Mutations at the interface between an antibody Fv and HPr

The starting design is an antibody Fv of 232 residues, modelled against a mostly helical surface of HPr, a bacterial phosphocarrier protein. HC and LC mark the binder's heavy and light chains, and numbering is sequential along each chain. Every structure and binding outcome here comes from prediction, and none from measurement.

Target sequence: MEKEFIIANEKGLHARPATLLVSIASKFDCNITVTYDGVTVDLKSIMNVLSLGLKRGSLITIRTDGVDEVAALKKISENIVNFNLR

Starting design: VH: QVQLQQSGPRLVRPSQTLSLTCAISGDSVSKLIVSWSWIRQSPSRGLEWLGRTYYVVSWTNDYAVSVKSRITVNPDTSRNQFTLQLNSVTPEDTALYYCARLKFLPWNFDIWGQGTLVTVSS VL: QSALTQPASVSGSPGQSITISCTGTSSDIGFLSYVSWYQQHPDKAPKVLLYEDNKRPSGVSSRFSGSKSGNTASLTISGLQAEDQADYHCSSDDLDGDIVFGGGTKLTVL

Computed backbone of the complex, before any changes:
């Protein structure tokens, strides 16, 4: 499954929200990736996620593939929406 | 075994800049997935996180809203240390100042310096 | 005027259980927030006692436990011992990673 998001938080997906998102993604068995500007990384890797340098306005695609892919995308979506409201 | 050693003046006059240094041994100031913070403690305010610096792709600083207009935290990779500068101090900035390492996973302060009591008075 | 409210002091006798509360707003303690607890003996730096609401680092006694319900976190110390006499600080972070502390609680063991 996949879904697109725009990072709206003024500070972007900086250390704390990136850490929380990685922690959430790591609880699921499925493969989870984030793509930005043609670069795809594992959403379960804090270093890879932080290395993307996601800023306000970044368009990202989250992909989930596996047994719990629906639940994973739902939970990740909820967290990104909450980060964007801050 | 990571250790943080603080240094700096213990008396600062009002309107001046408070400057402290935290030297790191057993780790690198540019170590990934950690950040380097300043925290102060006073009887009236308790513990108060002031700000941090960390390196991932580039150096980033985060500052507490209460001091954001007056604070700078700088890394020094050549000396493996980081500094606090707090401008325009008043007697309300009198506190015991700590440097500390914040881990990203889990998000907590796991290594603390010994503390430096800084008095701001005429 | 800490963002998190703790009782100023608590006391107990050796062998008793005591609980220290830490209350904030929903933005301070609640959704996507983790609470940590720090123990501080006189003239010493704080030491992490619990993280992620209820997890213990290696070397921390199982007598220390934590919980979180609504906007209140709790630290419980069972089998109170003389060496537990210290100051206890709760902390939480917001979604930006800004950290707030409670005012601290002085525990006296009588």
């Amino acid at each position: 499954m996949e879904k697109e998001f725009i990072i709206a938080n003024e500070k972007g997906l900086h250390a704390r929200p990136a850490t929380l998102l990685v922690s959430i993604a790591s609880k699921f068995d499925c493969n989870i990736t984030v793509t930005y500007d043609g670069v795809t990384v594992d959403l379960k890797s804090i270093m890879n996620v932080l290395s993307l340098g996601l800023k306000r306005g970044s368009l990202i695609t989250i992909r989930t593939d596996g047994v719990d892919e629906v639940a994973a995308l739902k939970k990740i979506s909820e967290n990104i929406v909450n980060f964007n409201l801050r | 075994q990571v250790q943080l050693q603080q240094s700096g003046p213990r008396l600062v006059r009002p309107s001046q800049t408070l400057s402290l240094t935290c030297a790191i041994s057993g780790d690198s100031v540019s170590k990934l997935i950690v950040s380097w913070s300043w925290i102060r403690q006073s009887p009236s305010r308790g513990l108060e996180w002031l700000g941090r610096t960390y390196y991932v792709v580039s150096w980033t600083n985060d500052y507490a809203v209460s001091v954001k207009s007056r604070i700078t935290v700088n890394p020094d990779t050549s000396r493996n240390q980081f500094t606090l500068q707090l401008n325009s101090v008043t007697p309300e900035d009198t506190a015991l100042y700590y440097c500390a390492r914040l881990k990203f996973l889990p998000w907590n302060f796991d290594i603390w310096g010994q503390g430096t009591l800084v008095t701001v008075s005429s | 005027q800490s963002a998190l409210t703790q009782p100023a002091s608590v006391s107990g006798s050796p062998g008793q259980s005591i609980t220290i509360s830490c209350t904030g707003t929903s933005s301070d303690i609640g959704f996507l927030s983790y609470v940590s607890w720090y123990q501080q003996h006189p003239d010493k730096a704080p030491k992490v006692l619990l993280y992620e609401d209820n997890k213990r680092p290696s070397g921390v006694s199982s007598r220390f436990s934590g919980s979180k319900s609504g906007n209140t976190a709790s630290l419980t110390i069972s089998g109170l011992q003389a060496e537990d006499q210290a100051d206890y600080h709760c902390s939480s972070d917001d979604l930006d990673g800004d950290i707030v502390f409670g005012g601290g609680t002085k525990l006296t063991v009588l």

The heavy chain covers a largely nonpolar patch. In CDR-H1, HC L32 and I33 rest on target M47, with HC I33 also reaching target I46. In CDR-H2, HC Y54, V56 and V57 meet target A15, L50 and S51, respectively. In CDR-H3, HC F104 spans target A15 and L50, HC L105 lies against target T19 and I46, and HC W107 covers target A15 and R16. On the light chain, LC D93 forms a salt bridge with target R16, LC Y34 sits on target L20, LC F31 on target N82, and LC L95 on target F83 and R86. This design is the first lead, and each trial mutates whichever lead is current.

Trial 1 makes LC L95->F in CDR-L3, a probable wash for predicted binding. The phenylalanine keeps the leucine's contacts with target F83 and R86 and extends to target N82. The site appears to have room for an aromatic ring without rewarding it in this setting, and the starting design remains the current lead.

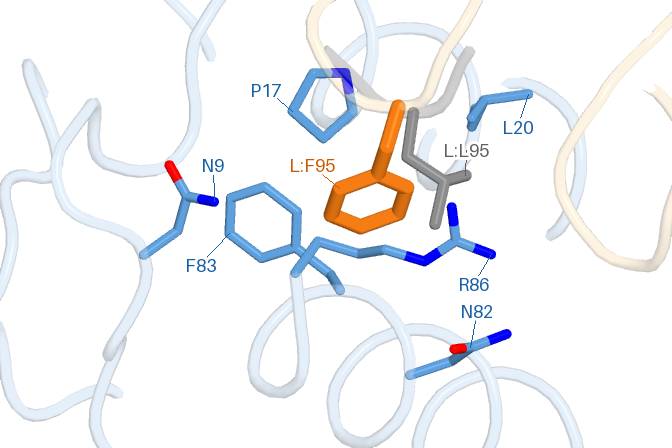
LC L95->F is shown near target N82, F83 and R86, with the old side chain in gray, the new one in orange and target residues in blue. In every panel, a dashed line is a polar contact in that particular model; the text goes by what most predictions agree on, which may be fewer bonds.

Under LC L32->R and LC Y34->W, both in CDR-L1, the interface in trial 2 is expected to become neither stronger nor weaker. LC L32 only grazes the target, whereas the arginine hydrogen bonds to the backbone of target N79 and lies against target N82. The tryptophan keeps the contact with target L20 and adds target S23. These gains may be offset by the arginine's positive charge approaching target R86, and by HC W107 leaving target A15 and LC L95 leaving target F83. Neither mutation is kept.

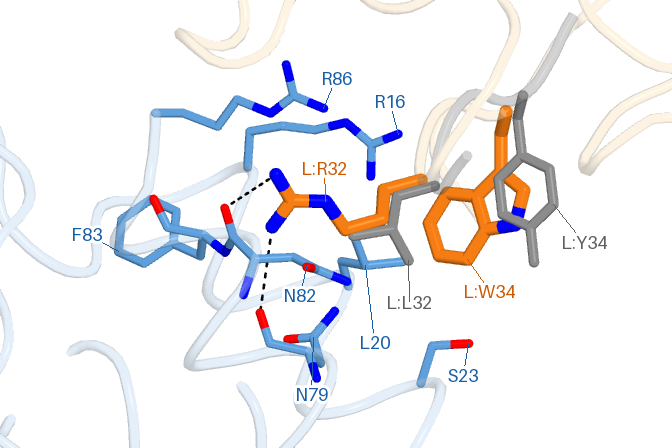
LC L32->R and LC Y34->W are shown with target L20, S23, N79, N82 and R86.

For HC W107->F with LC L32->G, D94->A and L95->V, trial 3 puts the predicted effect on binding as strongly unfavorable. The variant cannot be placed reliably on HPr, so its contacts are unknown. All four mutations shrink a side chain. LC L32 and D94 are marginal in the current lead, which makes lost packing at HC W107 or LC L95 a plausible cause, though none is isolated. The current lead stands.

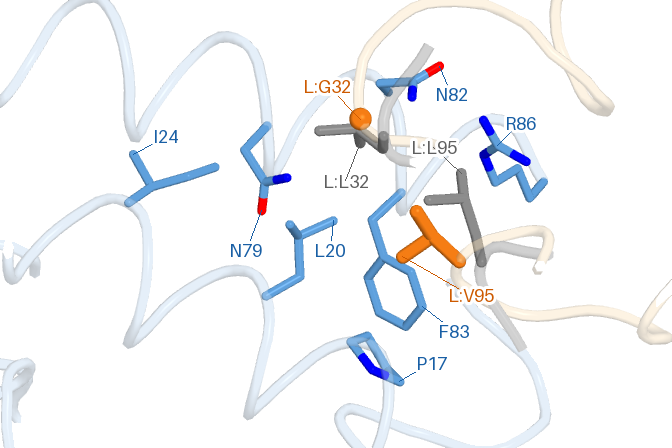
LC L95->V and LC L32->G are shown with target L20, N79, N82, F83 and R86.

In trial 4, HC W107->Q together with LC L32->Y lowers predicted binding sharply. Again no dependable bound arrangement emerges. Glutamine replaces the broad ring over target A15 and R16 with a flexible polar chain, while tyrosine adds bulk near target N79 and N82. Either could be responsible, and both are dropped.

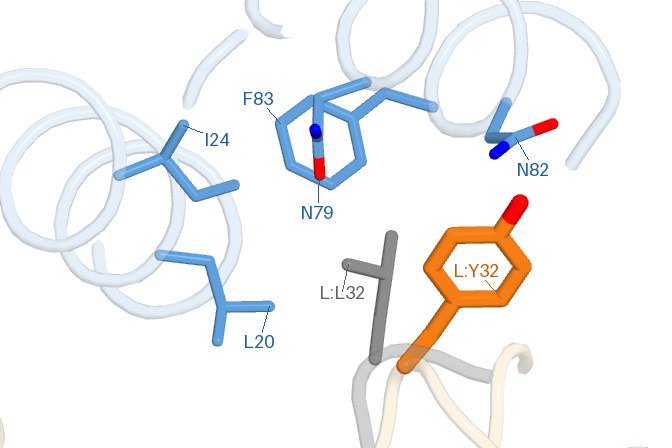
LC L32->Y is laid onto the earlier design's pose near target L20, N79, N82 and F83.

Trial 5 combines HC V57->K and LC D96->Q, and the model returns improved binding to the target. The lysine retains the valine's contact with target S51 and adds a hydrogen bond to its backbone. In CDR-L3, the aspartate only skims target N9, K11, H14 and R16, whereas the longer, neutral glutamine hydrogen bonds to target N9 and H14. The new bonds seem to outweigh the loss of packing between LC F31 and target N82 and between LC L95 and target F83. Both mutations enter the current lead.

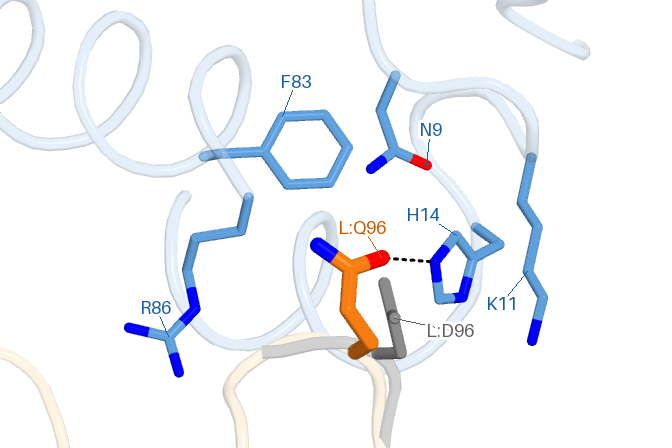
LC D96->Q is shown with target N9, K11 and H14.

Trial 6 makes HC P106->G in CDR-H3, a probable improvement in computed binding. Neither residue holds a lasting contact with HPr, so contacts do not explain the gain. Glycine permits backbone angles that proline forbids, which may help the flanking HC L105 and W107 settle against the target. The glycine is carried forward.

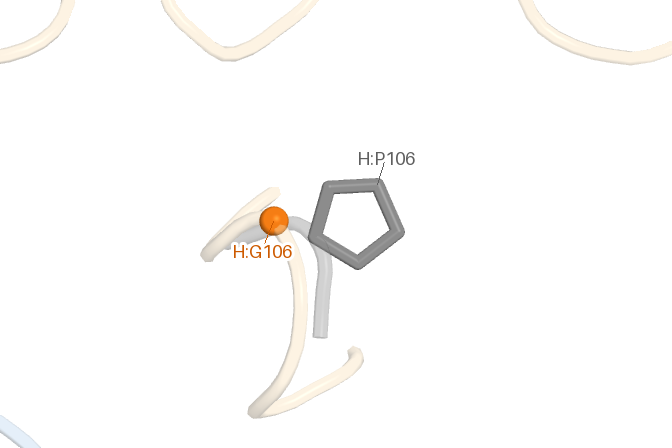
HC P106->G is shown with no target residue close enough to be drawn.

Under HC Y54->M and LC L95->F, the interface in trial 7 is predicted to become stronger. The methionine lies on target A15 as the tyrosine does, and the phenylalanine takes over the leucine's contact with target R86. HC K57 loses its packing against target S51 but keeps the hydrogen bond. A flexible methionine may fit the small alanine better, since LC L95->F alone is neutral in trial 1, but the background has changed and the credit is uncertain. Both mutations join the current lead.

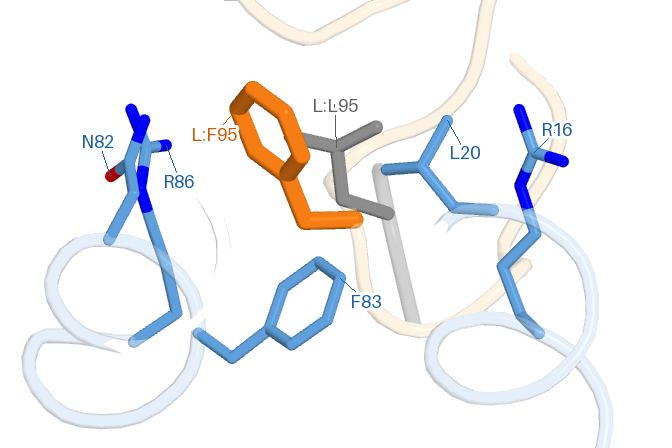
LC L95->F is shown with target L20, N82, F83 and R86.

For HC W107->V with LC F31->H, trial 8 gives the computed effect on binding as strongly unfavorable. The variant has no trustworthy position on the target. In the current lead, HC W107 spans target A15, R16 and T19, a surface that valine is probably too small to cover, while LC F31 merely brushes target K75 and E78. Losing the tryptophan is the likelier cause, though the histidine may contribute. Neither mutation is retained.

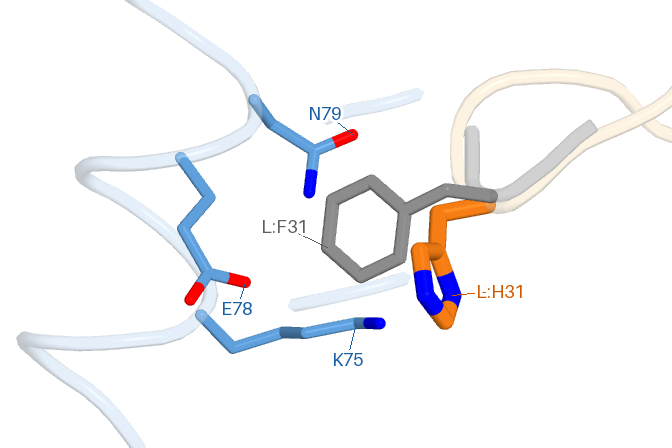
LC F31->H is laid onto the earlier design's pose beside target K75, E78 and N79.

In trial 9, HC L32->I with LC F31->H, D93->M and G97->K greatly lowers modelled binding. The complex is too uncertain for new contacts to be read. Methionine cannot reproduce the salt bridge from LC D93 to target R16, and the lysine puts a positive charge at a position bordering that same arginine. This shift in charge is a reasonable explanation, but the effects of the histidine and of the isoleucine near target M47 cannot be separated from it. The current lead is unchanged.

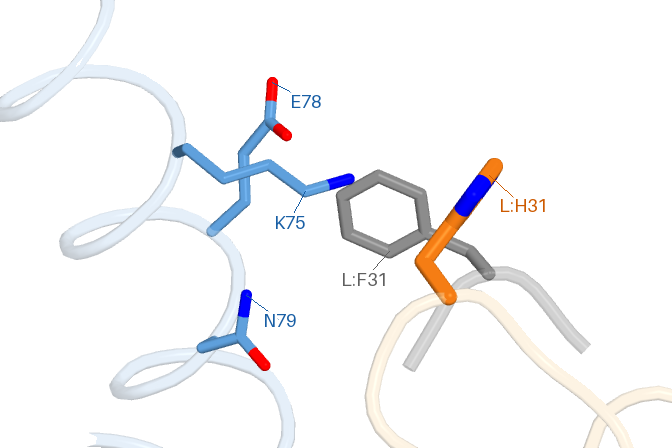
LC F31->H is overlaid on the earlier design's pose, with target K75, E78 and N79 drawn.

Trial 10 pairs HC L105->N with LC L32->Y, and the model returns impaired binding. HC L105 rests on target I46, whereas the polar asparagine finds no stable partner, which suggests that this spot prefers a hydrocarbon side chain. LC L32 by now lies against target N79 and N82, and the tyrosine keeps only the latter. LC F95 gains contact with target F83, apparently too little to compensate, and the pair is set aside.

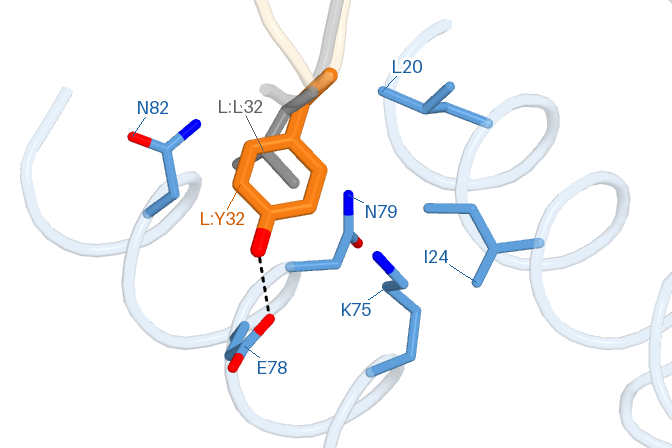
LC L32->Y is shown with target L20, I24, N79 and N82.

Trial 11 makes HC K57->V and LC F31->V, a probable large impairment of predicted binding. Restoring the heavy-chain valine removes the hydrogen bond to the backbone of target S51 and leaves only a glancing contact with target L50. The light-chain valine has no consistent partner. Elsewhere, LC F95 gains target F83, but LC E52 loses a hydrogen bond that it makes to target S23 in the current lead. The lost hydrogen bonds may account for the decline, and neither mutation is kept.

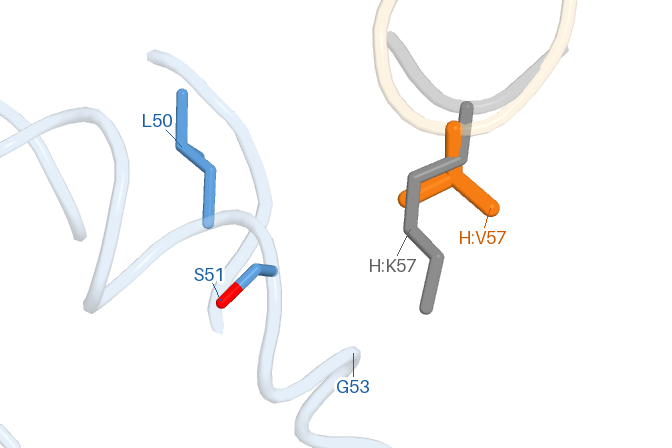
HC K57->V is shown with target L50, S51 and G53.

Under LC F31->R and LC F95->E, the interface in trial 12 is expected to become weaker. The glutamate stays against target R86 and adds a salt bridge to it. However, the new arginine, replacing a ring at the fringe of the interface, brings a like charge close to target R86, and LC L32 loses contact with target N79. Repulsion and the loss of aromatic surface may cost more than the salt bridge supplies. The current lead stays.

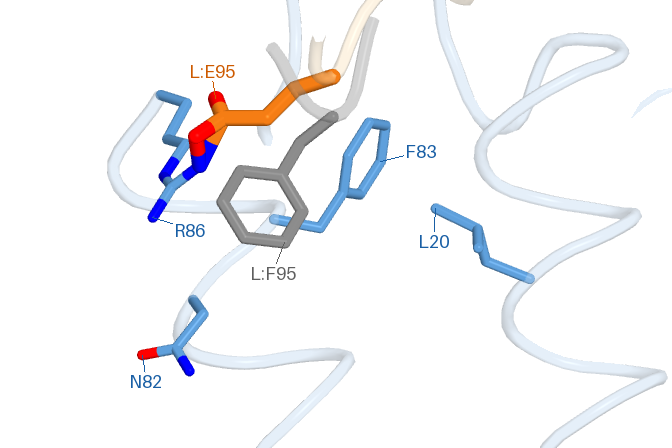
LC F95->E is shown with target L20, N82, F83 and R86.

For LC E52->L in CDR-L2, trial 13 puts the predicted effect on binding as strongly unfavorable. The glutamate hydrogen bonds to target S23, which a leucine side chain cannot do, and the variant finds no convincing placement. As the only mutation, it isolates the importance of this position and supports the idea that the same lost bond contributes in trial 11. The glutamate is retained.

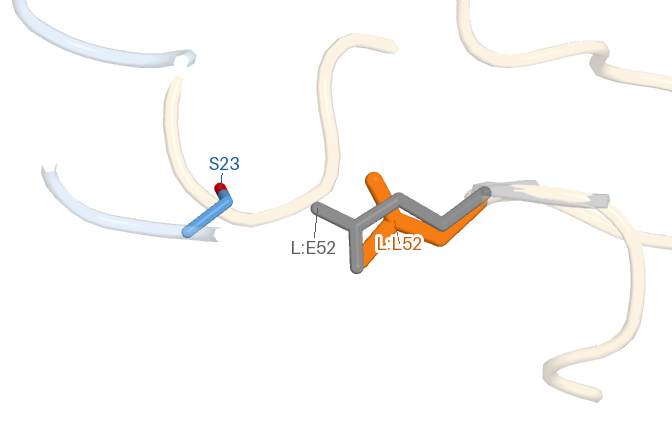
LC E52->L is laid onto the earlier design's pose next to target S23.

In trial 14, HC L32->G and N108->H with LC F31->D and Y34->T raise predicted binding. LC Y34 lies on target L20 and hydrogen bonds to target K27, and the smaller threonine trades these for a hydrogen bond to target R16. The glycine gives up target M47 and only grazes target L50, while HC H108 and LC D31 make no persistent contact. LC L32 shifts from target N79 to R86. Further engagement of target R16 may drive the gain, but no variant isolates it. All four mutations pass into the current lead.

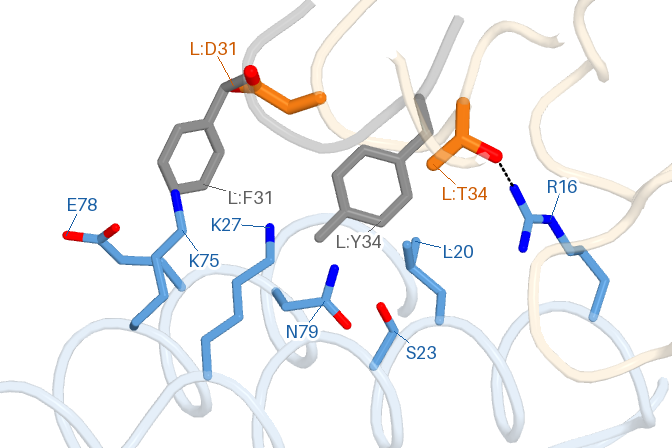
LC Y34->T and LC F31->D are shown with target R16, L20, K27, K75 and E78.

Trial 15 makes HC W107->F alone, and the model returns severely impaired binding. The tryptophan covers target A15, R16 and T19, and with phenylalanine the Fv no longer docks reliably. An aromatic ring as such appears insufficient, so the size or shape of the indole probably matters. This agrees with the other variants that replace it, and the tryptophan stays.

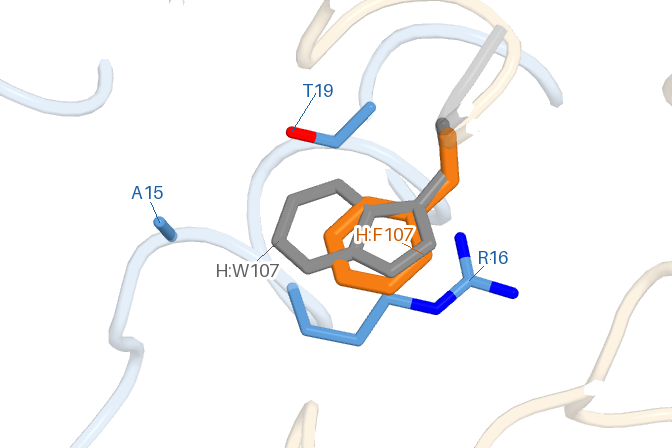
HC W107->F is shown with target A15, R16 and T19.

Trial 16 makes HC I33->V, V56->T and F104->Q with LC D31->K, a probable large impairment of computed binding. No credible complex results. In the current lead, HC I33 meets target M47, HC V56 meets target L50, and HC F104 spans target A15 and L50. Making these smaller or more polar together plausibly undermines the hydrophobic patch, although the charge reversal at LC D31, which has no regular partner, could also matter. None is carried forward.

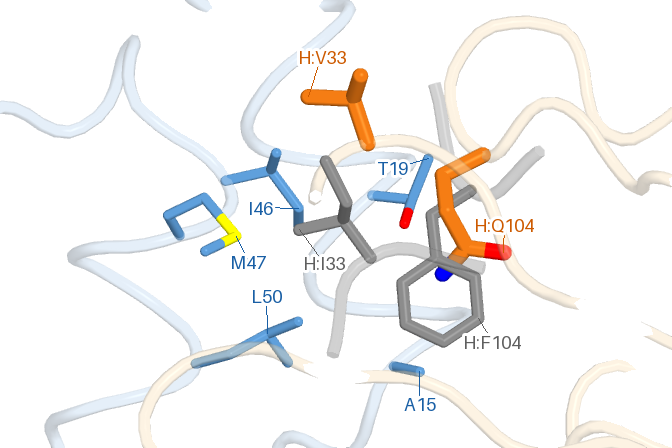
HC F104->Q and HC I33->V are shown with target A15, I46, M47 and L50.

Under HC G106->Q and LC T34->S, the interface in trial 17 is predicted to become much weaker. The variant's placement is unresolved. HC G106 lies at the edge of contact with target T19, so glutamine may crowd the site or, like proline, restrict the loop. Serine keeps a hydroxyl that could bond to target R16, but lacks the methyl group that may help orient it. The two effects are not separated, and both mutations are dropped.

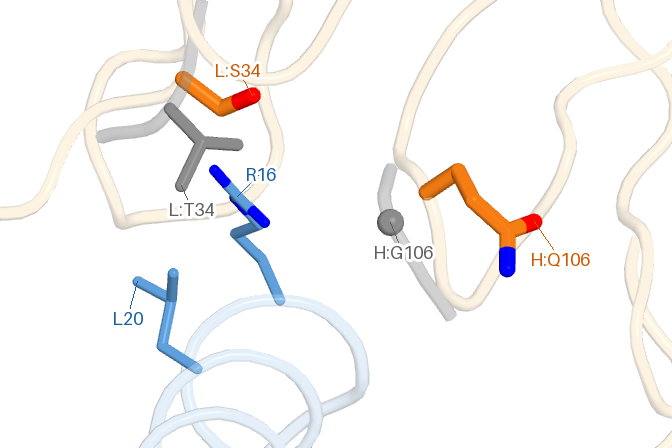
LC T34->S and HC G106->Q are shown with target R16 and L20.

The best design overall is the lead from trial 14. It carries HC L32->G, Y54->M, V57->K, P106->G and N108->H, and LC F31->D, Y34->T, L95->F and D96->Q. Its predicted binding is far better than that of the starting design, and its modelled interface is moderately confident.

Final design: VH: QVQLQQSGPRLVRPSQTLSLTCAISGDSVSKGIVSWSWIRQSPSRGLEWLGRTMYVKSWTNDYAVSVKSRITVNPDTSRNQFTLQLNSVTPEDTALYYCARLKFLGWHFDIWGQGTLVTVSS VL: QSALTQPASVSGSPGQSITISCTGTSSDIGDLSTVSWYQQHPDKAPKVLLYEDNKRPSGVSSRFSGSKSGNTASLTISGLQAEDQADYHCSSDDFQGDIVFGGGTKLTVL

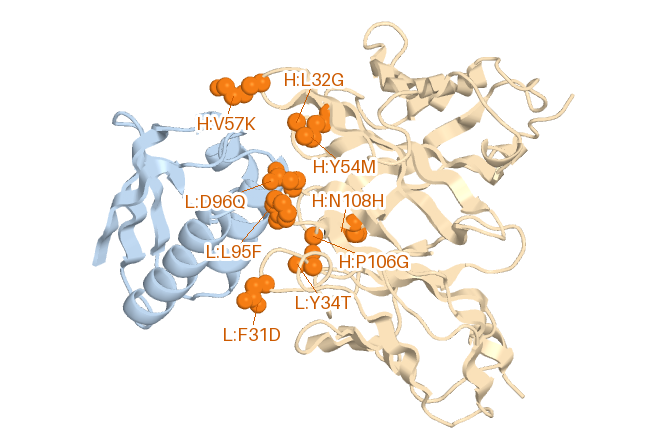
The final complex is shown with the target in pale blue, the binder in pale orange and the side chains that differ from the start as orange spheres.

Against HPr, the predictions favor a nonpolar heavy-chain surface bordered by specific polar contacts. Single mutations give the clearest support to tryptophan at HC 107 over target A15, R16 and T19, glycine beside it at HC 106, and glutamate at LC 52 facing target S23. Combined mutations suggest keeping hydrophobic side chains at HC 33, 54, 56, 104 and 105 against target A15, I46, M47 and L50. Around them, the favored design meets target R16 with the acid of LC D93 and the hydroxyl of LC T34, the backbone of target S51 with the hydrogen bond donor HC K57, and target R86 with the ring of LC F95. A framework salt bridge from HC D62 to target K11 is present but untested. The predictions disfavor shrinking HC W107 or making LC E52 nonpolar and, less directly, putting polar residues on the hydrophobic patch or positive charge near target R16 and R86.